# Reading a nanobody interface on a hydrogenase maturation protease

A tyrosine lies on a β-strand of our target, the hydrogenase maturation protease from Actinomycetota, with a lysine and an arginine close by on the same strand. Together with neighbouring loops and helices, they form a site that mixes aromatic, aliphatic and charged side chains.

Target sequence: MRVLVCGVGYRFLRDGALGPYMSDTLSARATERVEVEDLGYHPVGFTQNLQERPDYDRIVFVAAVDRGRAPGTIKAYRYDHCLPSSKEVQERVGDSVTGSISLDNLLIVSEAFKALPDDVWVVEVEPADETWGEGFSPIVEAKLPEITETIWNLTKP

Starting nanobody (VHH) sequence: AVQLQASGGGFVQPGGSLRLSCAASGFTVNDYNMNWFRQAPGKEREFVSEILPGSDVTYYADSVKGRFTISRDNSKNTVYLQMNSLRAEDTATYYCAKSEFYISSGRETYYWGQGTQVTVSS

Predicted starting complex, target first:
Amino acid sequence: MRVLVCGVGYRFLRDGALGPYMSDTLSARATERVEVEDLGYHPVGFTQNLQERPDYDRIVFVAAVDRGRAPGTIKAYRYDHCLPSSKEVQERVGDSVTGSISLDNLLIVSEAFKALPDDVWVVEVEPADETWGEGFSPIVEAKLPEITETIWNLTKP
Amino acid sequence: AVQLQASGGGFVQPGGSLRLSCAASGFTVNDYNMNWFRQAPGKEREFVSEILPGSDVTYYADSVKGRFTISRDNSKNTVYLQMNSLRAEDTATYYCAKSEFYISSGRETYYWGQGTQVTVSS
């Protein structure tokens, strides 16, 4: 089983840097079977980068995502591969050029281009602080071991 | 078809213990966020505990933290809630649930099992 762990985010948005941070730190634990990458955060560019690589059996995404949960909440779930209307997909492609980072747009655009395997997992962490800057909020920093454990367990067959 | 069967409820004295079981069929419990909720008469259903897929990461409501433990036995496709130091206010119908998150709608959805009654009284 060939697995890609993929961090999504932007390195200078404090908790919003979680994805790239996890890609950097988990790279040291990469194996022949489990690759760890940061393929960018722009939906079209990400899709193109992914399509240039071998097929994976599973992709595990990790990102800080504001869902209105309590800060530091970790959620893990399977992506359902459901697409919204063609009009909404086109709108999300357009919105991605405004510089906004959206895991949802990245997933929907990649799915619309048929770039994803059937087995896709998402690990989301609710941010406490996504202002410009470096370093995690104390809440998210304290969760890093649990986030790491969750990601790594999802790479097992 | 997705089915969740909660069991193990009953009558217990304050300070006592119970273990609830939630046997699942139609899906693998280790692949989903699994939850316990409870509902007392005349109140809204409230969160009790959650266990994340593929991990030992757990969450608890403040009112039960330190007294309740959620766990999973993958070989039996079953989730448990060990309830210790029970109090009268723990009296409720307890429900287990599978949760899923749908990206396109941005919504978390719960799939509920049948409840099991827990009554704590002297």

All structures and binding effects described here are predicted by computation, and none has been measured. Residues are numbered sequentially along each chain, not by an antibody scheme.

In the starting model, the binder's CDR3 loop meets that tyrosine, target Tyr77, through Phe101 and Ile103. Binder Glu50 and Glu108 form salt bridges with target Lys75. CDR1 touches target Ala76 and Trp121, while CDR2 extends from the strands to the target's C-terminal helix. Each variant is made from, and compared with, the working design, meaning the best-ranked sequence up to that point.

## CDR2 and the C-terminal helix

The edit p.Val57Ile, in CDR2, is predicted to improve binding. Valine rests against target Glu146, whereas isoleucine, one carbon larger, lies against Asn153 and Leu154 farther along the helix.

The whole pose shifts with it. Binder Leu52 moves from target Ile74 to Ala76 and Trp121, binder Pro53 moves from target Ala76 to Arg78, and binder Tyr59 loses its hydrogen bond to the Ile74 backbone. The gain may therefore reflect this reseating as well as the added nonpolar surface. Ile57 is carried forward.

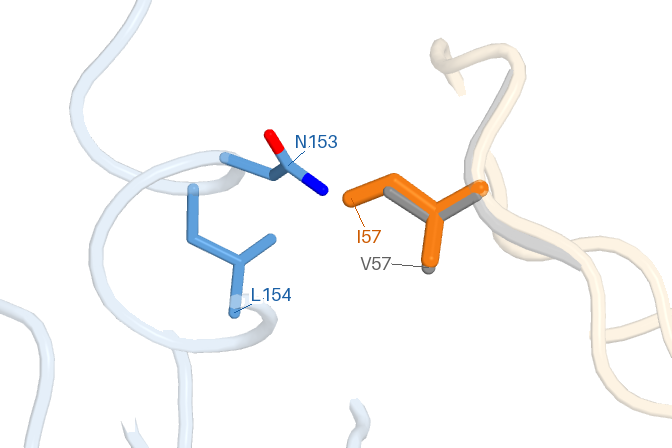
The p.Val57Ile edit, with the old binder laid onto the new pose, the old side chain in gray, the new one in orange, and target Asn153 and Leu154 in blue. Dashes in these pictures mark polar contacts in a single prediction; the text goes by what most predictions agree on, which may be fewer bonds.

## CDR3 and the surface around Tyr77

In CDR3, p.Phe101Ser gives a large predicted loss. The phenylalanine ring lies against target Arg67 and Tyr77, but with serine the calculation cannot place the binder reliably. There are no new contacts to interpret, though a small polar side chain is plausibly a poor substitute for nonpolar cover at this spot. The working design keeps Phe101.

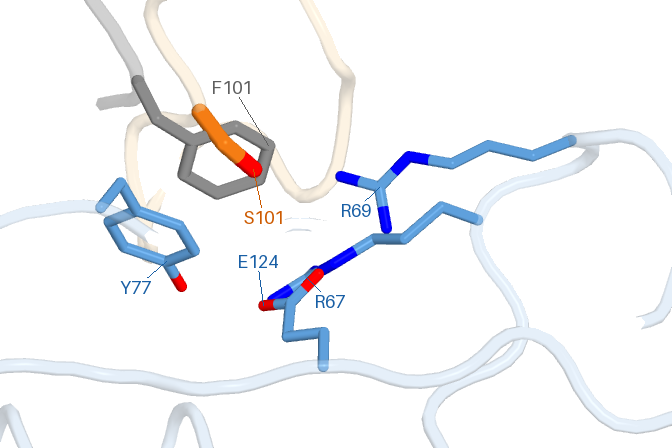
The p.Phe101Ser edit beside target Arg67, Arg69, Tyr77 and Glu124.

Farther along the loop, p.Ser104Trp is strongly disfavored by the calculation. Serine touches target Pro84 and uses its backbone to hydrogen-bond with target Arg92. Tryptophan preserves these interactions and also reaches target Cys82, so the contacts do not explain the loss. The bulky indole may be hard for the loop to accommodate, and Ser104 stays.

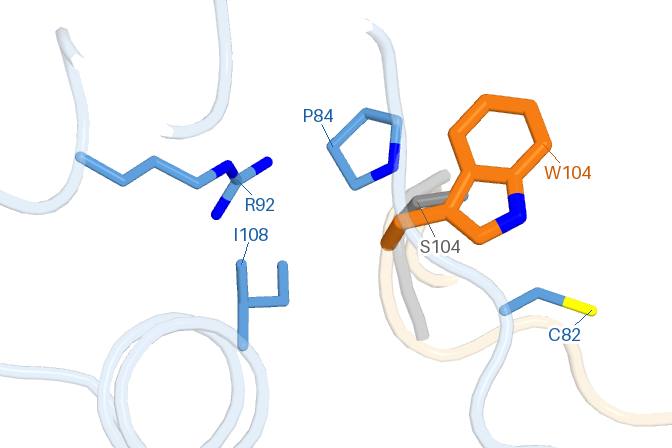
The p.Ser104Trp edit with target Cys82, Pro84, Arg92 and Ile108.

The variant p.Phe101Tyr ranks far worse than the working design. Tyrosine keeps the ring contacts with target Arg67 and Tyr77 and even adds a hydrogen bond to Arg67. Elsewhere, binder Leu52 parts from target Trp121, and binder Pro53 from target Arg78.

One possible reading is that the hydroxyl costs more to remove from water than its new bond repays. An extra hydrogen bond in a model does not guarantee a predicted gain, and this edit is dropped.

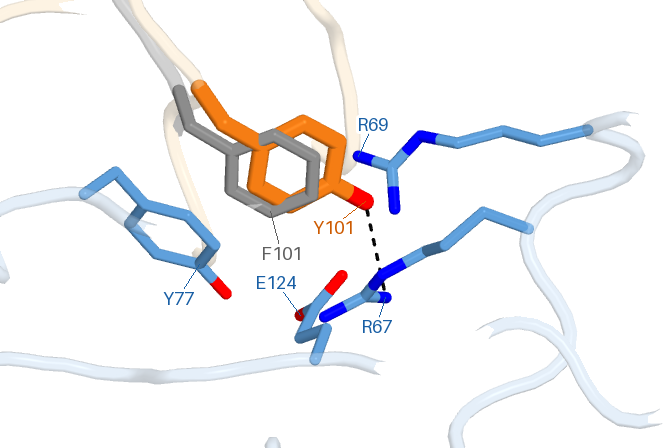
The p.Phe101Tyr edit among target Arg67, Arg69, Tyr77 and Glu124.

With p.Glu108Met, also in CDR3, predicted affinity falls sharply. Glutamate lies along target Lys75 and forms a salt bridge with it, while the methionine variant yields no dependable model of the complex. Methionine has a similar reach but no charge, which suggests that charge pairing is what matters here. Glu108 is retained.

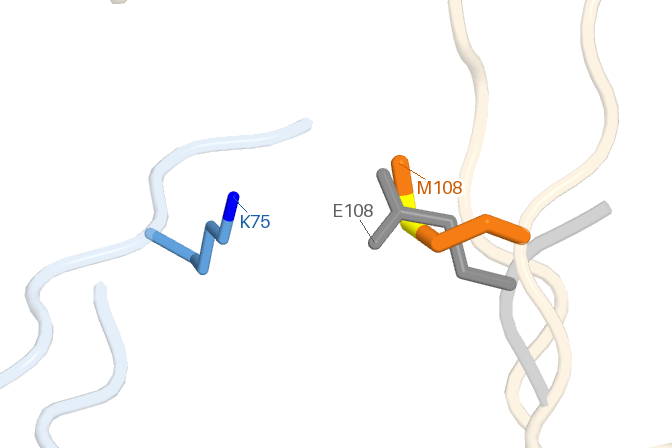
The p.Glu108Met edit next to target Lys75.

## CDR2 and CDR1 around the rim

The CDR2 edit p.Gly54Arg brings a predicted gain. In the working design, glycine has no persistent contact with the target. Arginine lies against target Leu154 and hydrogen-bonds to the backbone of target Lys156, while its own backbone bonds to target Asn153. It also comes near target Arg58, a like charge.

The pose shifts again: binder Asp31 meets target Trp121, binder Leu52 exchanges target Ala76 and Trp121 for Ile74 and Lys75, and binder Pro53 leaves target Arg78. Reaching the end of the helix with a long side chain seems to outweigh any repulsion. Arg54 joins Ile57 in the working design.

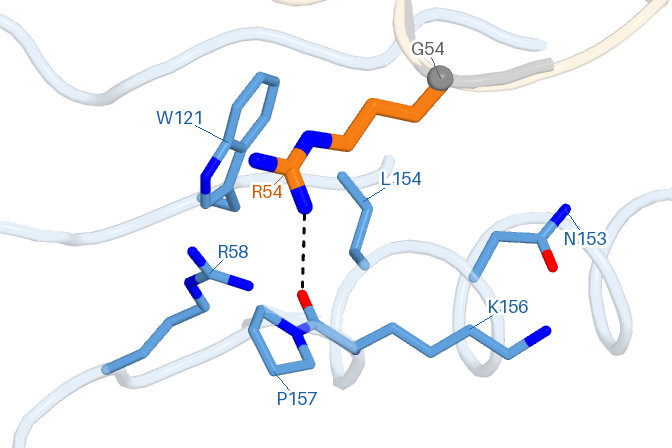
The p.Gly54Arg edit, with the old binder laid onto the new pose, near target Arg58, Trp121, Asn153, Leu154, Lys156 and Pro157.

In CDR1, p.Asn30Ser leaves predicted affinity essentially unchanged. Neither asparagine nor serine stays in touch with the target, so exchanging these small polar residues probably has little bearing on the interface. Asn30 remains.

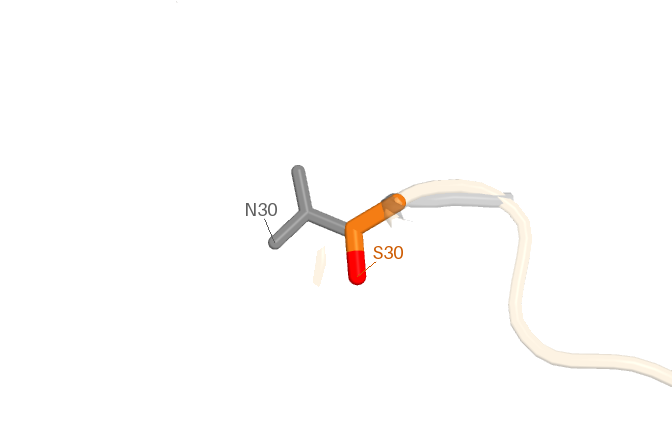
The p.Asn30Ser edit, with no target residue close enough to be drawn.

## CDR3 along the Tyr77 strand and the adjoining loop

The variant p.Ile103Phe ranks about level with the working design. Isoleucine nestles among target Tyr77, Tyr79, Asp104, Leu107 and Ile108, and its backbone hydrogen-bonds to Asp80. Phenylalanine retains that bond, the tyrosines and Leu107, but trades Asp104 and Ile108 for target Val122. Binder Glu108 also gains contact with target Tyr77, including a hydrogen bond.

This largely hydrophobic patch appears to accept either nonpolar shape. With no clear advantage, the edit is not adopted.

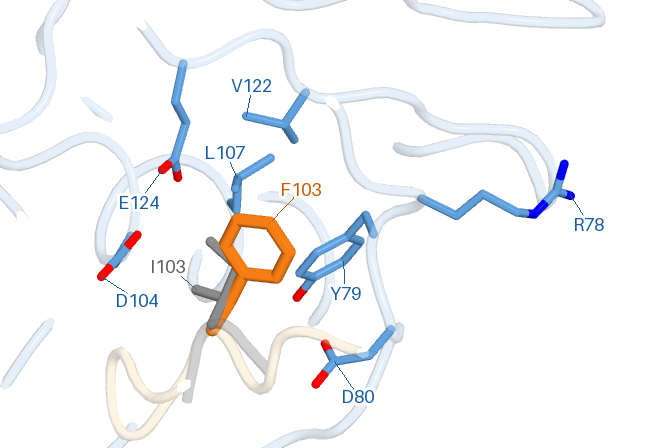
The p.Ile103Phe edit among target Arg78, Tyr79, Asp80, Asp104, Leu107, Val122 and Glu124.

The edit p.Phe101Glu is predicted to impair binding severely. Glutamate gives up target Arg67 and Tyr77 and sits against Asp80 instead. Its neighbour, binder Tyr102, leaves Asp80 to touch target Tyr77 and Tyr79 and hydrogen-bond with Arg67. Binder Ile103 loses target Tyr77, and binder Leu52 loses target Lys75.

An acid might seem a natural partner for Arg67, yet the model puts it beside another acid. The lost nonpolar contact and rearranged loop probably both contribute, and the edit is discarded.

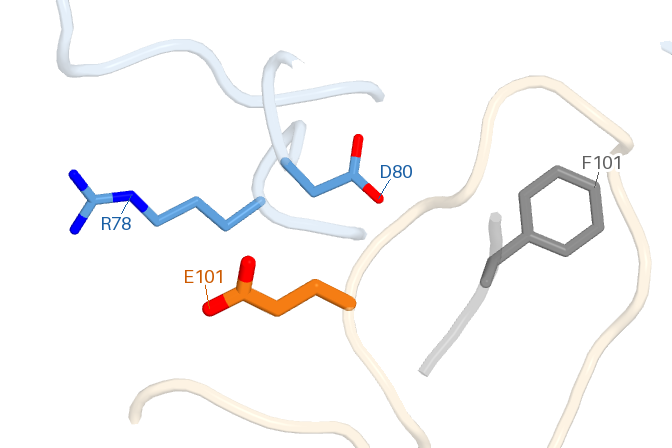
The p.Phe101Glu edit, with the old binder laid onto the new pose, beside target Arg78 and Asp80.

The opposite charge, p.Phe101Lys, gives a predicted loss. Lysine also abandons target Arg67 and Tyr77, and only grazes Asp80 and Cys82. Binder Tyr102 moves from target Asp80 to Tyr77, binder Ser104 meets target Asp104, and binder Ile103 loses target Tyr77 and Tyr79. A charge of either sign at position 101 thus appears to unsettle the neighbouring hydrophobic contacts. Phe101 stays.

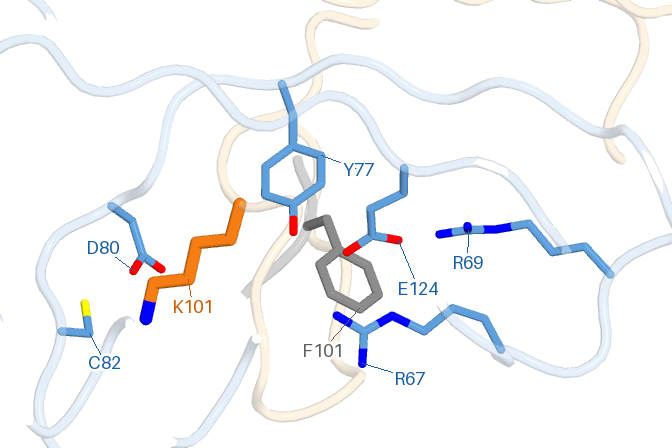
The p.Phe101Lys edit with target Arg67, Arg69, Tyr77, Asp80, Cys82 and Glu124.

With p.Phe101Val, predicted affinity holds about steady. Valine touches target Arg67 and Tyr77, as phenylalanine does. In CDR2, Arg54 gains target Trp121 but loses its hydrogen bonds with Asn153 and Lys156, Ile57 gains target Glu149 and Thr150, and Leu52 leaves target Lys75.

Set beside serine, tyrosine, glutamate and lysine, valine suggests that this position needs a wholly nonpolar side chain but can do without an aromatic ring. The working design is unchanged.

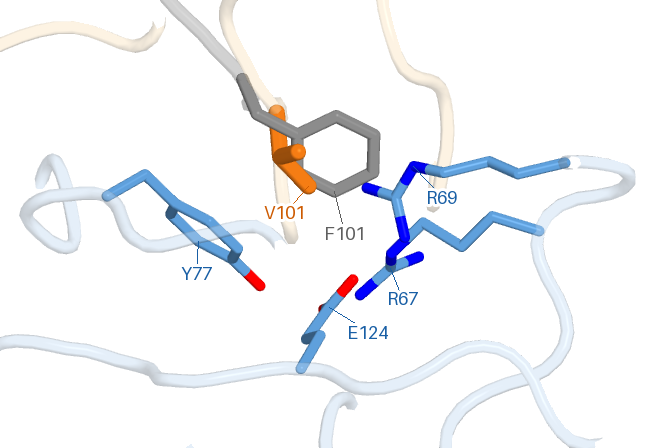
The p.Phe101Val edit facing target Arg67, Arg69, Tyr77 and Glu124.

## CDR1 and CDR2 beside Lys75

The CDR1 edit p.Asn33Ile is favored by the calculation. Asparagine hydrogen-bonds to the backbone of target Ala76, while isoleucine forgoes that bond and leans on Lys75. Lysine carries its charge at the end of a hydrocarbon chain, which can be a suitable partner for a nonpolar residue.

Other changes may share in the gain. Binder Asp31 forms a salt bridge with target Arg78, binder Arg54 meets target Trp121, and binder Ile57 meets target Glu149. Meanwhile, binder Leu52 withdraws from target Ile74 and Lys75, and the Arg54 backbone loses its bond to target Asn153. Ile33 is carried forward with Arg54 and Ile57.

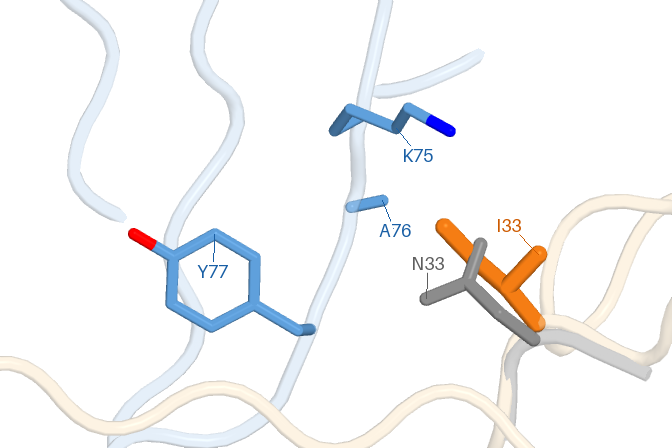
The p.Asn33Ile edit along target Lys75, Ala76 and Tyr77.

In CDR2, p.Glu50Arg ranks far worse. Glutamate forms a salt bridge with target Lys75, and once it becomes arginine the binder's placement is too uncertain to read. The likely cause is that reversing the charge removes an attraction and brings a bulky cation toward the lysine. Glu50 is kept.

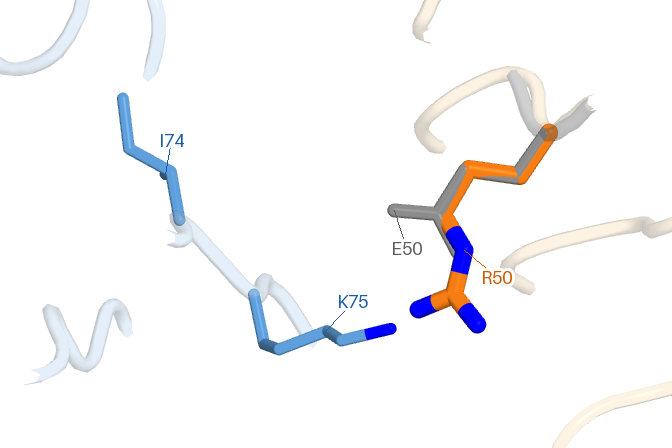
The p.Glu50Arg edit, with the variant laid onto the earlier design's pose, near target Ile74 and Lys75.

## The surfaces around Tyr79 and Leu154

The CDR3 edit p.Ile103Thr is predicted to impair binding. Threonine still touches target Tyr79, Asp104, Leu107 and Ile108, and its backbone bonds to Asp80, but it no longer reaches Tyr77. Binder Glu108 loses a salt bridge with target Arg69, and binder Tyr59 loses target Glu146. Binder Leu52 regains target Ile74, and the Arg54 backbone bonds again to target Asn153.

Threonine is branched like isoleucine but smaller and more polar, so it probably covers the hydrophobic patch less well. Ile103 remains.

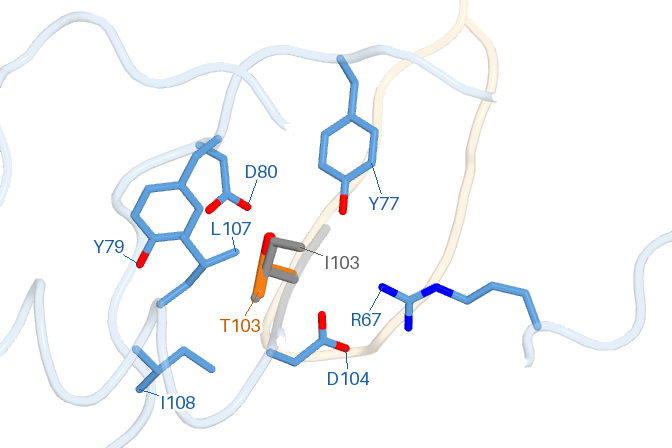
The p.Ile103Thr edit among target Arg67, Tyr77, Tyr79, Asp80, Asp104, Leu107 and Ile108.

Back in CDR2, p.Arg54Asn produces a large predicted loss. Arginine in the working design spans target Trp121 and Leu154. Asparagine keeps Leu154, makes a backbone hydrogen bond to Asn153 and removes the like charge near Arg58, but it misses Trp121. The salt bridge from binder Asp31 to target Arg78 also disappears, as does the contact of binder Tyr59 with target Glu146.

Since arginine outranks both glycine and asparagine, its reach may be the useful property, although these variants do not separate length from charge. Arg54 stays.

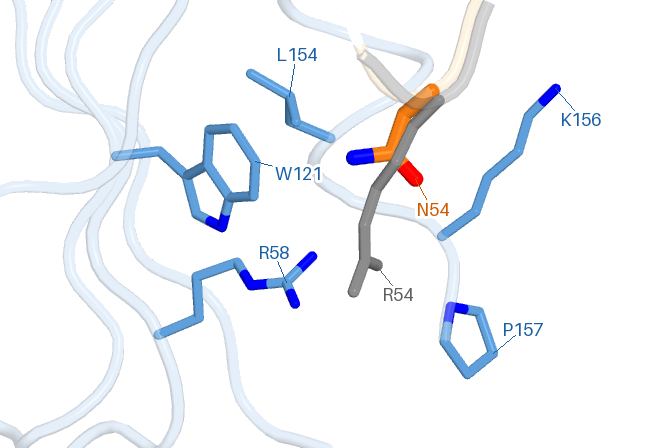
The p.Arg54Asn edit near target Arg58, Trp121, Leu154, Lys156 and Pro157.

With p.Ile103Ser, predicted affinity falls steeply. Of the target residues that isoleucine lies against, serine retains only Tyr79, though both its backbone and its side chain hydrogen-bond to Asp80. Binder Ser104 loses target Pro84 and Arg92, and binder Tyr59 loses target Glu146, while binder Arg54 gains a bond to the backbone of target Lys156.

The order of isoleucine, then threonine, then serine suggests that polar bonds do not make up for shrinking nonpolar surface here. The edit is not kept.

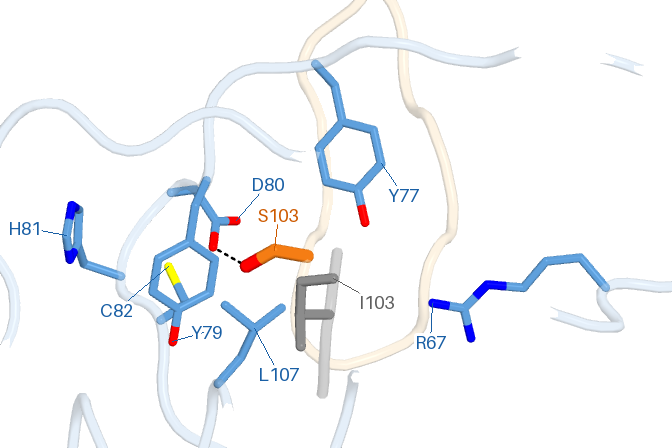
The p.Ile103Ser edit with target Arg67, Tyr77, Tyr79, Asp80, His81, Cys82 and Leu107.

## The interface as a whole

The best design overall carries p.Asn33Ile/p.Gly54Arg/p.Val57Ile. It ranks far better than the starting nanobody, and its interface is predicted with confidence.

Final sequence: AVQLQASGGGFVQPGGSLRLSCAASGFTVNDYIMNWFRQAPGKEREFVSEILPRSDITYYADSVKGRFTISRDNSKNTVYLQMNSLRAEDTATYYCAKSEFYISSGRETYYWGQGTQVTVSS

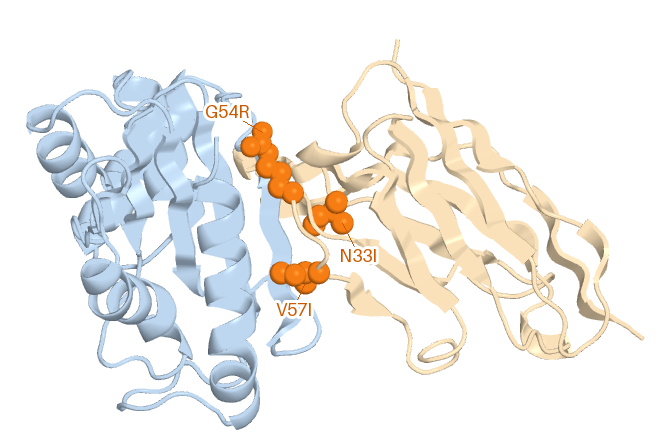
The whole final complex, with the target in pale blue, the binder in pale orange, and the side chains that differ from the start as orange spheres.

The predictions favor a nonpolar CDR3 face against target Tyr77. Binder position 103 suits a substantial hydrophobic side chain, isoleucine or phenylalanine, that also reaches target Tyr79 and Leu107. Position 101 accepts phenylalanine or valine.

Around target Lys75, they favor glutamates at binder positions 50 and 108 to pair with the charge, and isoleucine at 33 to lie against the side chain. Toward the C-terminal helix, they favor isoleucine at 57, which ends up against target Glu146, Glu149 and Thr150, and a long arginine at 54 across target Trp121 and Leu154.

The edits to avoid, by these predictions, are polar or charged residues at 101, small polar residues at 103, tryptophan at 104, a short side chain at 54, and removal or reversal of the negative charges facing target Lys75.